# A minibinder against a helical surface of an ArsR family protein

The site on this bacterial ArsR family regulatory protein, from Pseudomonadota, posed a mixed chemical problem. Its helices displayed aromatic and aliphatic side chains right beside aspartates and polar amides, so a binder had to cover greasy surface while accommodating groups that are costly to take out of water. An 88-residue minibinder was varied against it, each candidate carrying one replacement and being compared with the baseline, the best design up to that point. All structures and binding effects came from computation, and none was measured.

Target sequence: MKLANIIDFQKALGDETRIRILMVIYQHQLCLCHLAHIFKLANSTLSKHLDILRRNGFIHKRKQGRFHYFYFNSAYQQQLNWLFDILADDEIIQSDQKLVKQLIAQELEHLPEIHAKENIL

Starting binder sequence: NEFDKLFKEFYKVLGKVESSDDPKKKIKELISILRKLADELEKIGLKKKAKRFARAVDSADKIDNPEMALFGAIYIGKHLKKLVKKHQ

The two are predicted to dock like this:
């Protein structure tokens, strides 16, 4: 792996909000609208975070119907397992996961279906 | 206390990584210290957290790229320090 890629990885993983976004995308395939409901951030701010994660290869984007879903790149699973392990019981991360579960349970009419990680196709 | 001793050792070794002729060896030393820190968590009754950090350390130890392994070690060390500080 080249030095420039390592510096980019440090920048991508050095932002608390961006780590939180990565952690929810790690567990669920989410669109921009889902992330806006979860994090209460402007779409332009979310798009910047997502672009950083995508440019570094941590997540991918796919189209399903009218919506663009973001999902975790499984090629980085082993390289990021340490991160997922240390954050597994973090209170902020667990609170974010609860919000995702609440969004799924609310079945909001104007939002697309949230997909679980294992449905990445 | 033992946490203070181990953190002092961790940061001492960390400071030597960039100047080392063998950075991989220094990174393995960091990982060894992180395992000792995880063991100390178990000794003070934090068994679930000790297991999670031990898994994280083991995952970082498997990374072939030394820059990624170093980043992981630093990140794990900072989280361990924060956790220990919260419980003192």
């Amino acid at each position: 792996m080249k030095l420039a890629n390592i510096i980019d990885f440090q920048k991508a993983l050095g932002d608390e909000t961006r780590i939180r976004i990565l952690m929810v995308i790690y567990q669920h395939q989410l669109c921009l609208c889902h992330l806006a409901h979860i994090f209460k951030l402007a779409n332009s701010t979310l798009s910047k975070h997502l672009d950083i994660l995508r440019r570094n290869g941590f997540i991918h984007k796919r189209k399903q119907g009218r919506f663009h879903y973001f999902y975790f790149n499984s090629a980085y699973q082993q390289q990021l397992n340490w991160l997922f392990d240390i954050l597994a019981d973090d209170e902020i991360i667990q609170s974010d996961q609860k919000l995702v579960k609440q969004l799924i349970a609310q079945e909001l009419e104007h939002l697309p279906e949230i997909h679980a990680k294992e449905n990445i196709l | 206390n033992e946490f203070d001793k181990l953190f002092k050792e961790f940061y001492k070794v960390l400071g030597k990584v960039e100047s080392s002729d063998d950075p991989k060896k220094k990174i393995k030393e960091l990982i060894s210290i992180l395992r000792k820190l995880a063991d100390e968590l178990e000794k003070i009754g934090l068994k679930k957290k000790a297991k999670r950090f031990a898994r994280a350390v083991d995952s970082a130890d498997k990374i072939d790229n030394p820059e990624m392994a170093l980043f992981g070690a630093i990140y794990i060390g900072k989280h361990l320090k924060k956790l220990v500080k919260k419980h003192q």

The starting binder met the target with its third and fourth helices. Helix 3 ran along the target's Asn81, Trp82, Asp85, Ile86 and Asp89. Helix 4 also lay against Trp82 and Ile86, and reached across to the target's Phe9, Gln10 and Leu13.

## Helix 4 near the target's Phe9 and Gln10

With leucine in place of the binder's Phe71, the predicted interaction was reinforced. The phenyl ring had rested against the target's Gln10, Leu13 and Trp82. Leucine kept Gln10 and Trp82 and traded Leu13 for Phe9, while the binder's Ile74 came into contact with Gln10. The smaller side chain may have let the helix settle more comfortably, and Leu71 entered the baseline.

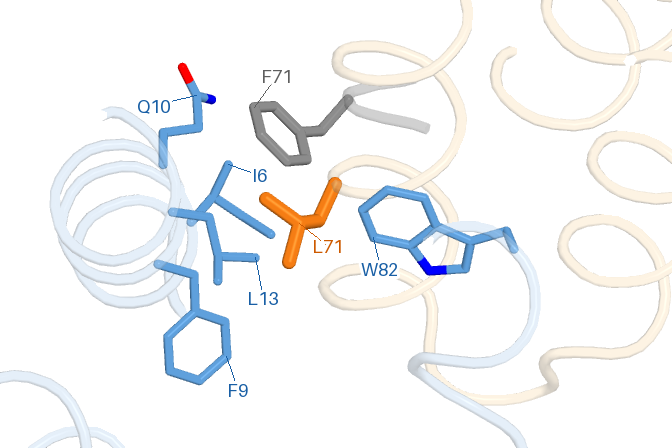
Leucine (orange) in place of Phe71 (gray), with the target's Ile6, Phe9, Gln10, Leu13 and Trp82 in blue. Throughout, dashed lines are the polar contacts of just the one model drawn; only those that persist from model to model count as bonds in the text.

## Helix 3 beside the target's Asp85

Against this baseline, asparagine in place of Ser59 was predicted to leave binding about the same. Both side chains touched the target's Asn81 and Trp82 and hydrogen-bonded to Asp85. One small polar donor apparently served as well as the other, and serine stayed.

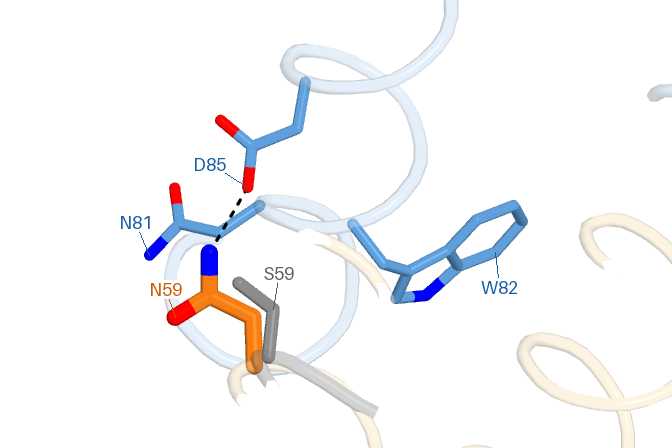
Asparagine in place of Ser59, beside the target's Asn81, Trp82 and Asp85.

The model indicated that leucine in place of Arg55 left the interface about as strong as before. Arginine had lain against the target's Asp85 and formed a salt bridge, whereas leucine hardly reached it. Elsewhere, the binder's Lys49 paired with the target's Asp89, and its Tyr75 left the target's Leu83 while gaining hydrogen bonds to the backbone of Leu13 and Gly14. These gains may have offset the loss. Arg55 was retained.

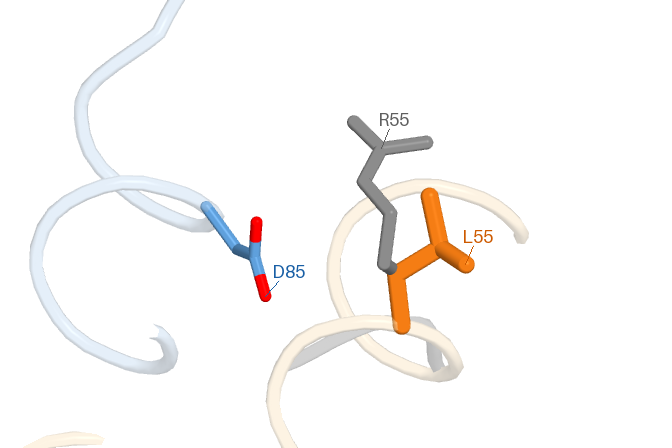
Leucine in place of Arg55, next to the target's Asp85.

## Helix 4 between the target's Leu13 and Trp82

Arginine in place of Tyr75 was computed to be neutral for binding. Tyrosine had spanned the target's Leu13, Trp82, Leu83 and Ile86. Arginine kept Leu13 and Trp82 and added a hydrogen bond to the Leu13 backbone, while the binder's Leu71 lost touch with Trp82. A long aliphatic stem with a polar tip seemed a fair substitute for the ring, but the baseline kept tyrosine.

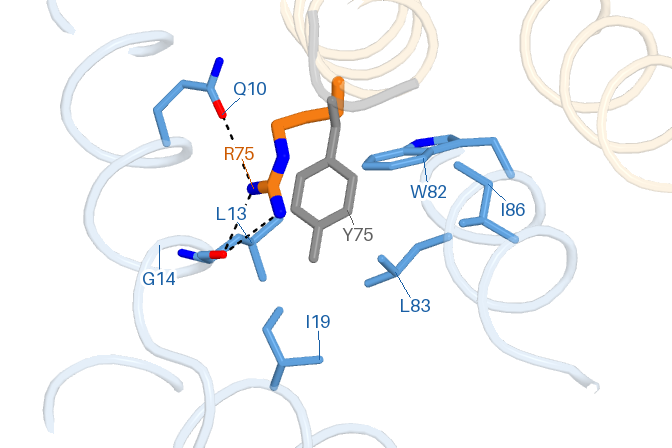
Arginine in place of Tyr75, among target residues including Leu13, Gly14, Trp82 and Ile86.

Leucine in place of Tyr75 yielded a far looser predicted binder and was set aside. Of the tyrosine's partners on the target, only Trp82 remained, and the binder's Leu71 again came away from that indole. Since arginine had been tolerated, the trouble was probably leucine's shorter reach and forked shape, for which hydrophobicity could not compensate.

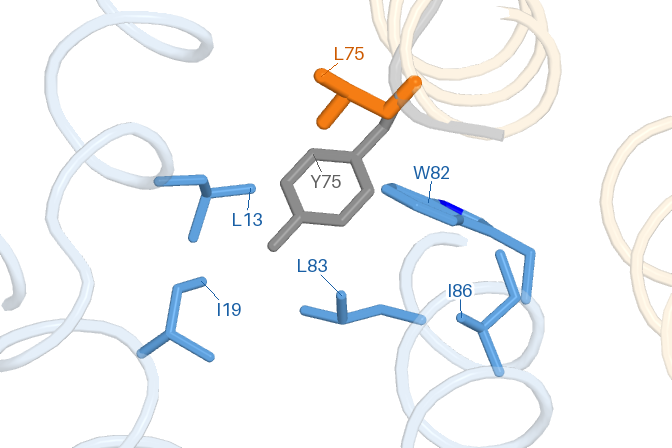
Leucine in place of Tyr75, with the target's Leu13, Ile19, Trp82, Leu83 and Ile86.

With valine in place of Tyr75, the modelled interaction was severely undermined. The binder could not be placed reliably on the target, so there were no new contacts to interpret. Valine, shorter still and branched next to the backbone, presumably could not cover the surface that tyrosine had. It too was dropped.

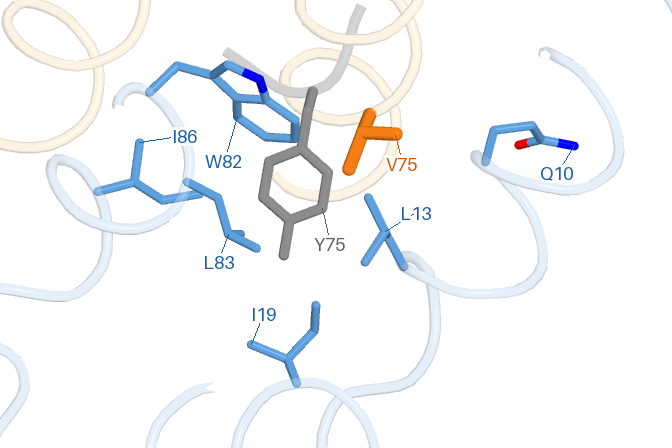
Valine in place of Tyr75, with target residues including Gln10, Leu13, Trp82 and Ile86.

Relative to the baseline, methionine in place of Tyr75 was predicted to make a better binder. It held the target's Leu13 and Trp82, gave up Leu83 and Ile86, and added Gln10. The binder's Leu71 lost Trp82 here as well, so that loss alone could not account for the leucine result. A flexible, unbranched, nonpolar chain seemed well suited to bridging the two target helices, and Met75 was carried forward.

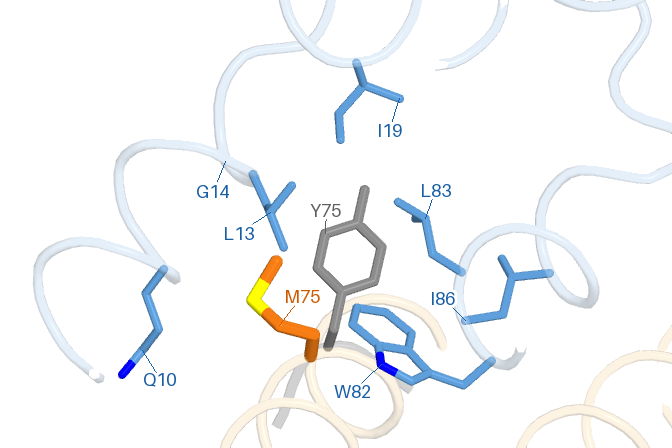
Methionine in place of Tyr75, among target residues including Gln10, Leu13, Trp82 and Leu83.

## The hydrophobic surface from the target's Ile86 to Ile6

In the model, methionine in place of Phe53 left the interface intact. Either side chain at this helix 3 position leaned on the target's Ile86, suggesting that the contact did not require a ring. A new salt bridge between the binder's Arg52 and the target's Asp89 brought no net gain, and Phe53 stayed.

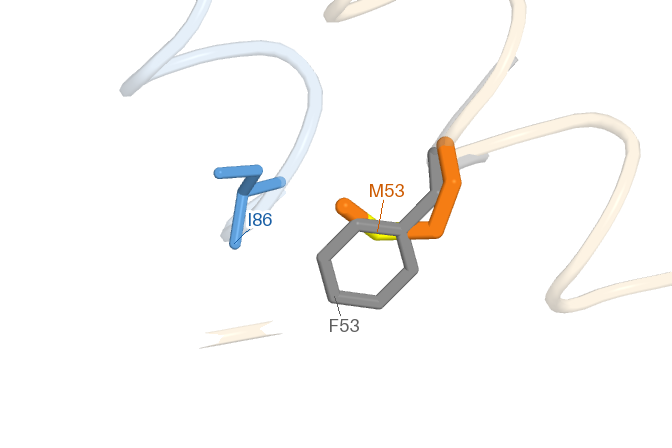
Methionine in place of Phe53, beside the target's Ile86.

Phenylalanine in place of Leu71, a return to the starting residue, was favorable for predicted binding. Leucine by now touched only the target's Phe9 and Gln10, while the ring reached those along with Ile6, Leu13 and Trp82. The preference had therefore reversed once the binder's position 75, a helical turn away, changed from tyrosine to methionine. Perhaps the flexible neighbor let the ring seat itself more fully. The baseline now held Phe71 with Met75.

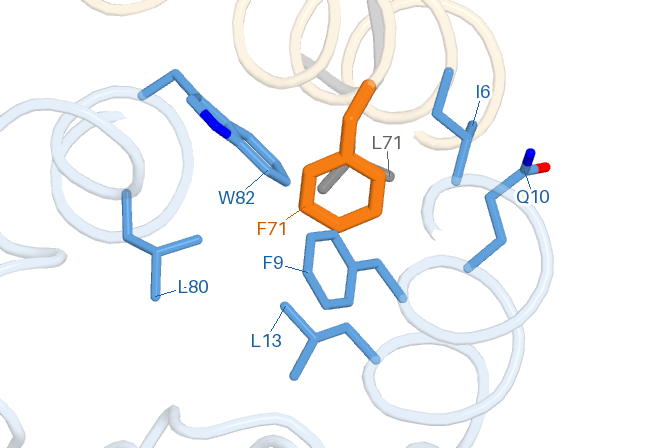
Phenylalanine in place of Leu71, with the target's Ile6, Phe9, Gln10, Leu13, Leu80 and Trp82.

## Helix 3 over the target's Ile86 and Asp89

Threonine in place of Ala56 gave a much looser binder in the calculation and was rejected. Alanine had fitted against the target's Trp82 and Ile86, but threonine kept only Trp82, and the binder's Met75 lost the target's Leu13. New contacts from the binder's Arg52 to Ile86 and from its Glu67 to the target's Asn5 did not compensate. The branched side chain probably shifted helices that needed to sit close together.

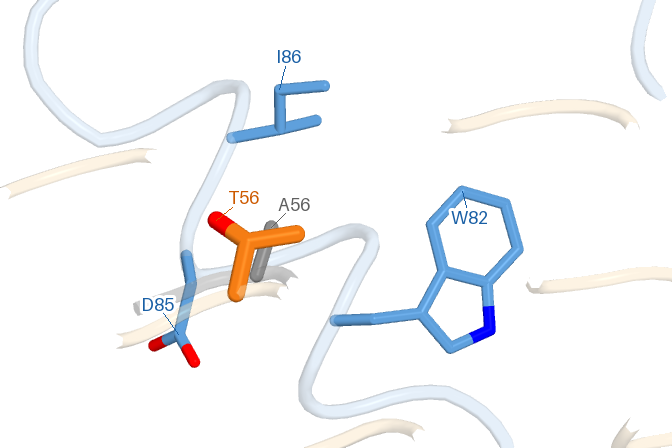
Threonine in place of Ala56, facing the target's Trp82, Asp85 and Ile86.

With lysine in place of Arg52, predicted binding was undisturbed. Arginine had simply rested on the target's Asp89. Lysine formed a salt bridge there, touched Asp85 and Ile86, and hydrogen-bonded to the Ile86 backbone, while the binder's Arg55 paired with Asp85. Its Met75, however, lost the target's Leu13, which may have cancelled these gains. Arginine remained in the baseline.

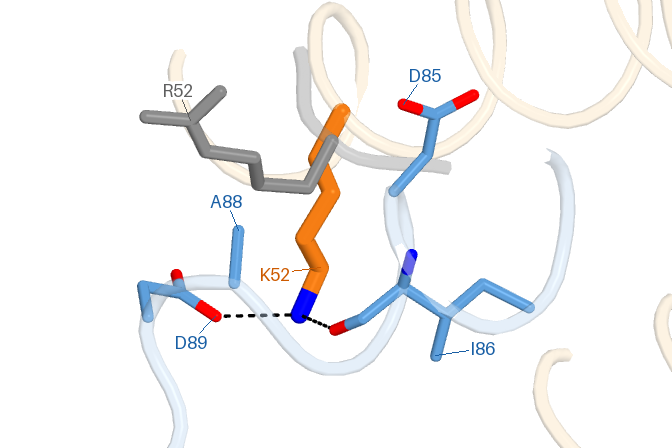
Lysine in place of Arg52, near the target's Asp85, Ile86, Ala88 and Asp89.

## The target's amino terminus

Compared with the baseline, valine in place of Glu67 was expected to leave affinity essentially unchanged. This helix 4 glutamate had touched the target's Met1 and hydrogen-bonded to the backbone of Lys2. Valine kept Met1 and exchanged the hydrogen bond for nonpolar contact with Ile6. The trade appeared even and was not adopted.

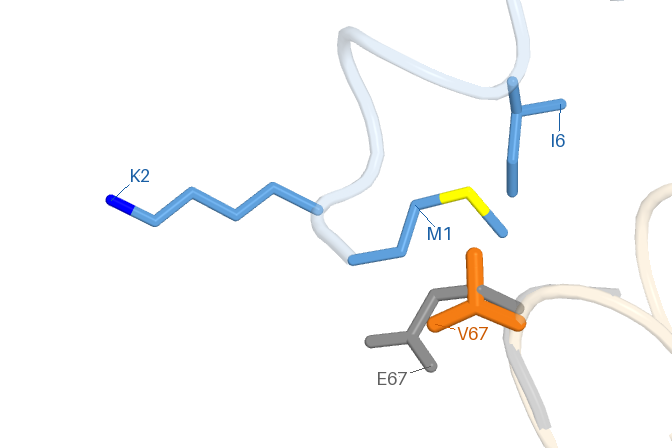
Valine in place of Glu67, with the target's Met1, Lys2 and Ile6.

## Around the target's Trp82

According to the model, leucine in place of Gly72 greatly weakened the interface. Glycine, on helix 4, had only grazed the target's Trp82, and with leucine no trustworthy arrangement of the complex emerged. The absence of a side chain may have been what left room for the indole. Gly72 was kept.

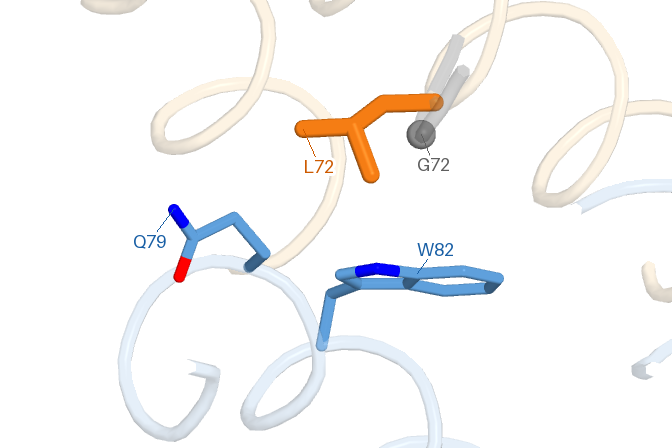
Leucine in place of Gly72, with the target's Gln79 and Trp82.

Valine in place of Ile76 was neutral for predicted binding. Both residues, one turn further along helix 4, sat against the target's Trp82, so isoleucine's extra carbon seemed dispensable. The baseline did not change.

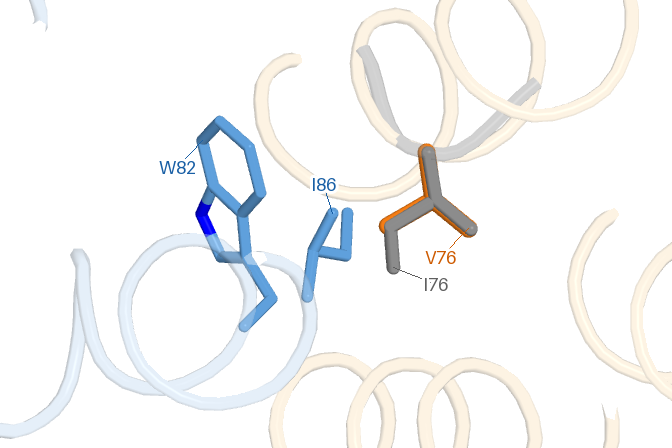
Valine in place of Ile76, beside the target's Trp82 and Ile86.

Leucine in place of Ala60, on helix 3, produced a far looser modelled complex and was discarded. Neither residue made more than glancing contact with the target's Trp82, so the local contacts did not explain the result. Further off, the binder's Ala56 lost the target's Ile86 and its Met75 lost Gln10 and Leu13, although its Glu67 gained the target's Asn5. The added bulk plausibly altered how the whole binder sat.

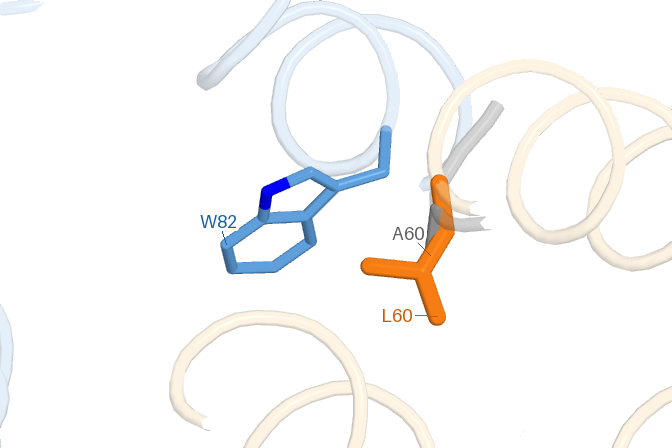
Leucine in place of Ala60, near the target's Trp82.

## The loop bearing the target's Asp89

With asparagine in place of Arg52, the computed interaction was reinforced. Where arginine had merely lain against the target's Asp89, the shorter amide made a hydrogen bond to it. Given that lysine's salt bridge had brought no net benefit, length and geometry seemed to matter more here than positive charge. Asn52 joined the baseline.

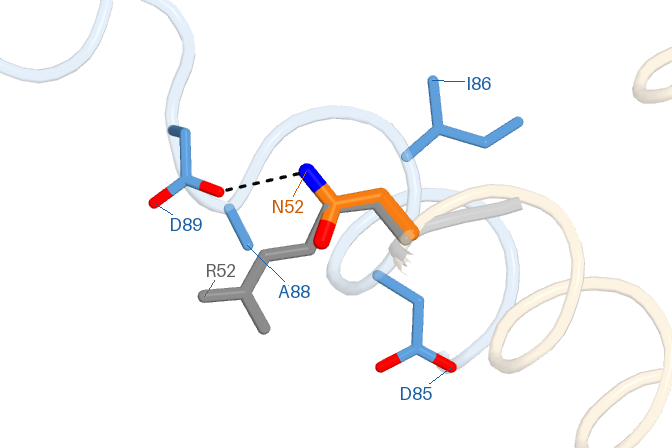
Asparagine in place of Arg52, with the target's Asp85, Ile86, Ala88 and Asp89.

Against that baseline, glutamate in place of Asn52 was predicted to make a poorer binder. The hydrogen bond gave way to a carboxylate close to the target's Asp89, and repulsion between the two was the likely cost. A new hydrogen bond from the backbone of the binder's Lys62 to the target's Gln78 did not make up for it, so asparagine stayed.

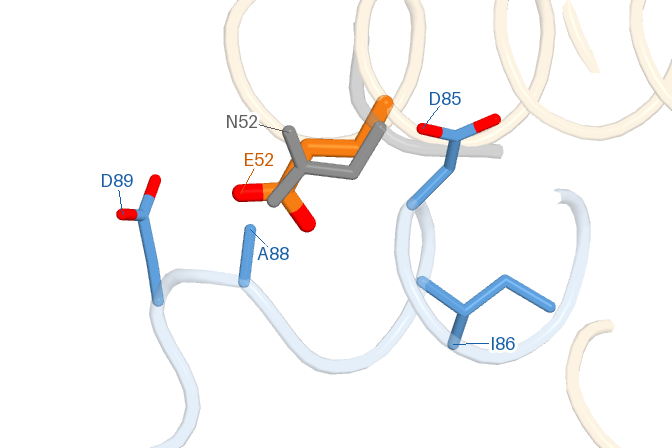
Glutamate in place of Asn52, with the target's Asp85, Ile86, Ala88 and Asp89.

## Helices 4 and 3 at the hydrophobic center

The model indicated that isoleucine in place of Phe71 weakened the interface. It retained the target's Ile6 and Phe9 but lost Gln10, Leu13 and Trp82, while the binder's Lys62 backbone again bonded to the target's Gln78. With Met75 alongside, a compact aliphatic residue apparently could not match the ring's span, much as with leucine. Phe71 was retained.

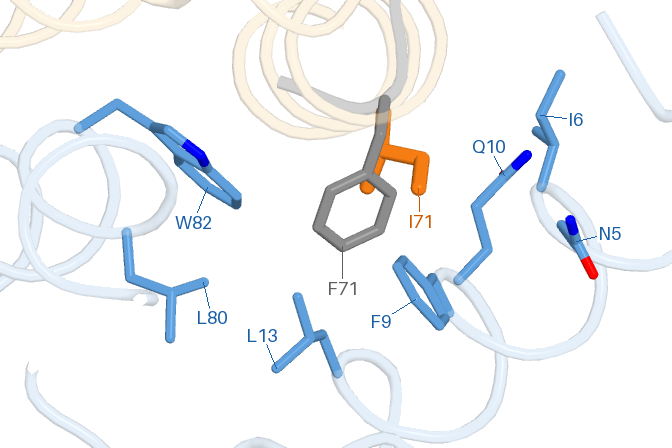
Isoleucine in place of Phe71, among target residues including Ile6, Phe9, Gln10, Leu13 and Trp82.

Glycine in place of Ala56 yielded a tighter predicted binder and was kept. Alanine had pressed against the target's Trp82 and Ile86, whereas glycine only brushed these and Asp85. The gains lay elsewhere: Glu18 on the binder's first helix met the target's Lys2 and hydrogen-bonded to the Leu3 backbone, and Ile27 on its second helix met the target's Met1. The binder's Glu67, meanwhile, let go of Lys2. Glycine usually costs helix stability, but removing the methyl group may have let the binder tilt toward the target's amino terminus.

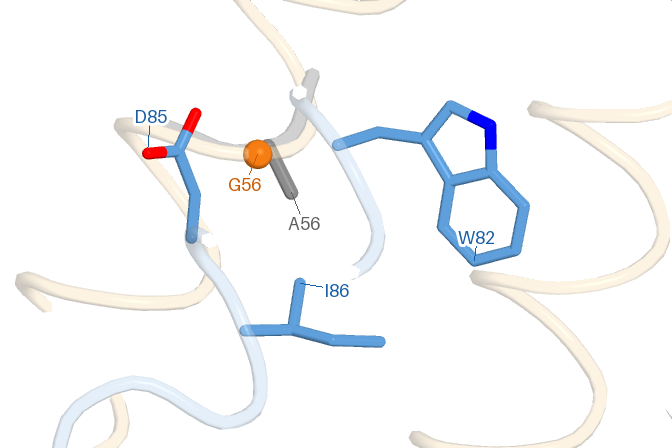
Glycine in place of Ala56, facing the target's Trp82, Asp85 and Ile86.

## The interface as a whole

The best candidate overall carried asparagine in place of Arg52, glycine in place of Ala56 and methionine in place of Tyr75, with position 71 back at phenylalanine. It was predicted to bind far better than the starting design, and its interface was modelled with confidence.

Final binder sequence: NEFDKLFKEFYKVLGKVESSDDPKKKIKELISILRKLADELEKIGLKKKAKNFARGVDSADKIDNPEMALFGAIMIGKHLKKLVKKHQ

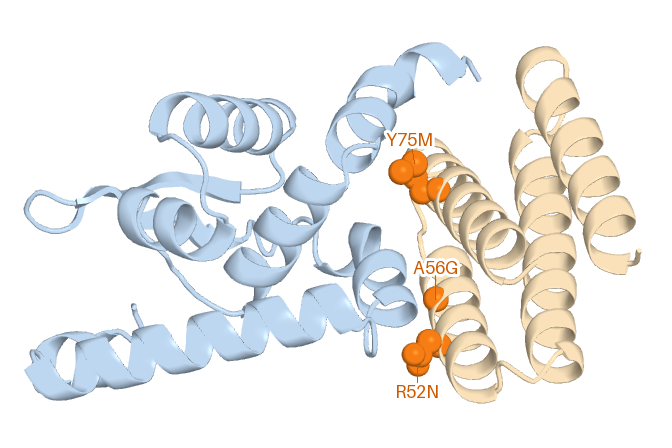
The whole final complex, with the target in pale blue, the binder in pale orange and the side chains that differ from the start as orange spheres.

The predictions favored a binder that laid nonpolar side chains across the target's Ile6, Phe9, Gln10, Leu13 and Trp82. Phe71 and Met75 on helix 4 did this best as a pair, with the preference at 71 depending on the residue at 75. Position 75 appeared to need reach, and short, branched residues there were heavily penalized. The supporting binder positions 53 and 76 each accepted another hydrophobic side chain.

Around the target's Trp82, the predictions favored very small binder residues: glycine at 56 and 72, and alanine at 60. Each enlargement tried at these positions was costly, even where the original residue scarcely touched the target. Along the acidic edge they favored hydrogen-bond donors, with asparagine at 52 for the target's Asp89 and serine or asparagine at 59 for its Asp85, while the binder's charges at 55 and 67 were each dispensable. The things to avoid were a negative charge facing Asp89, too short a side chain between Leu13 and Trp82, and added bulk where the binder's helices closed around the tryptophan.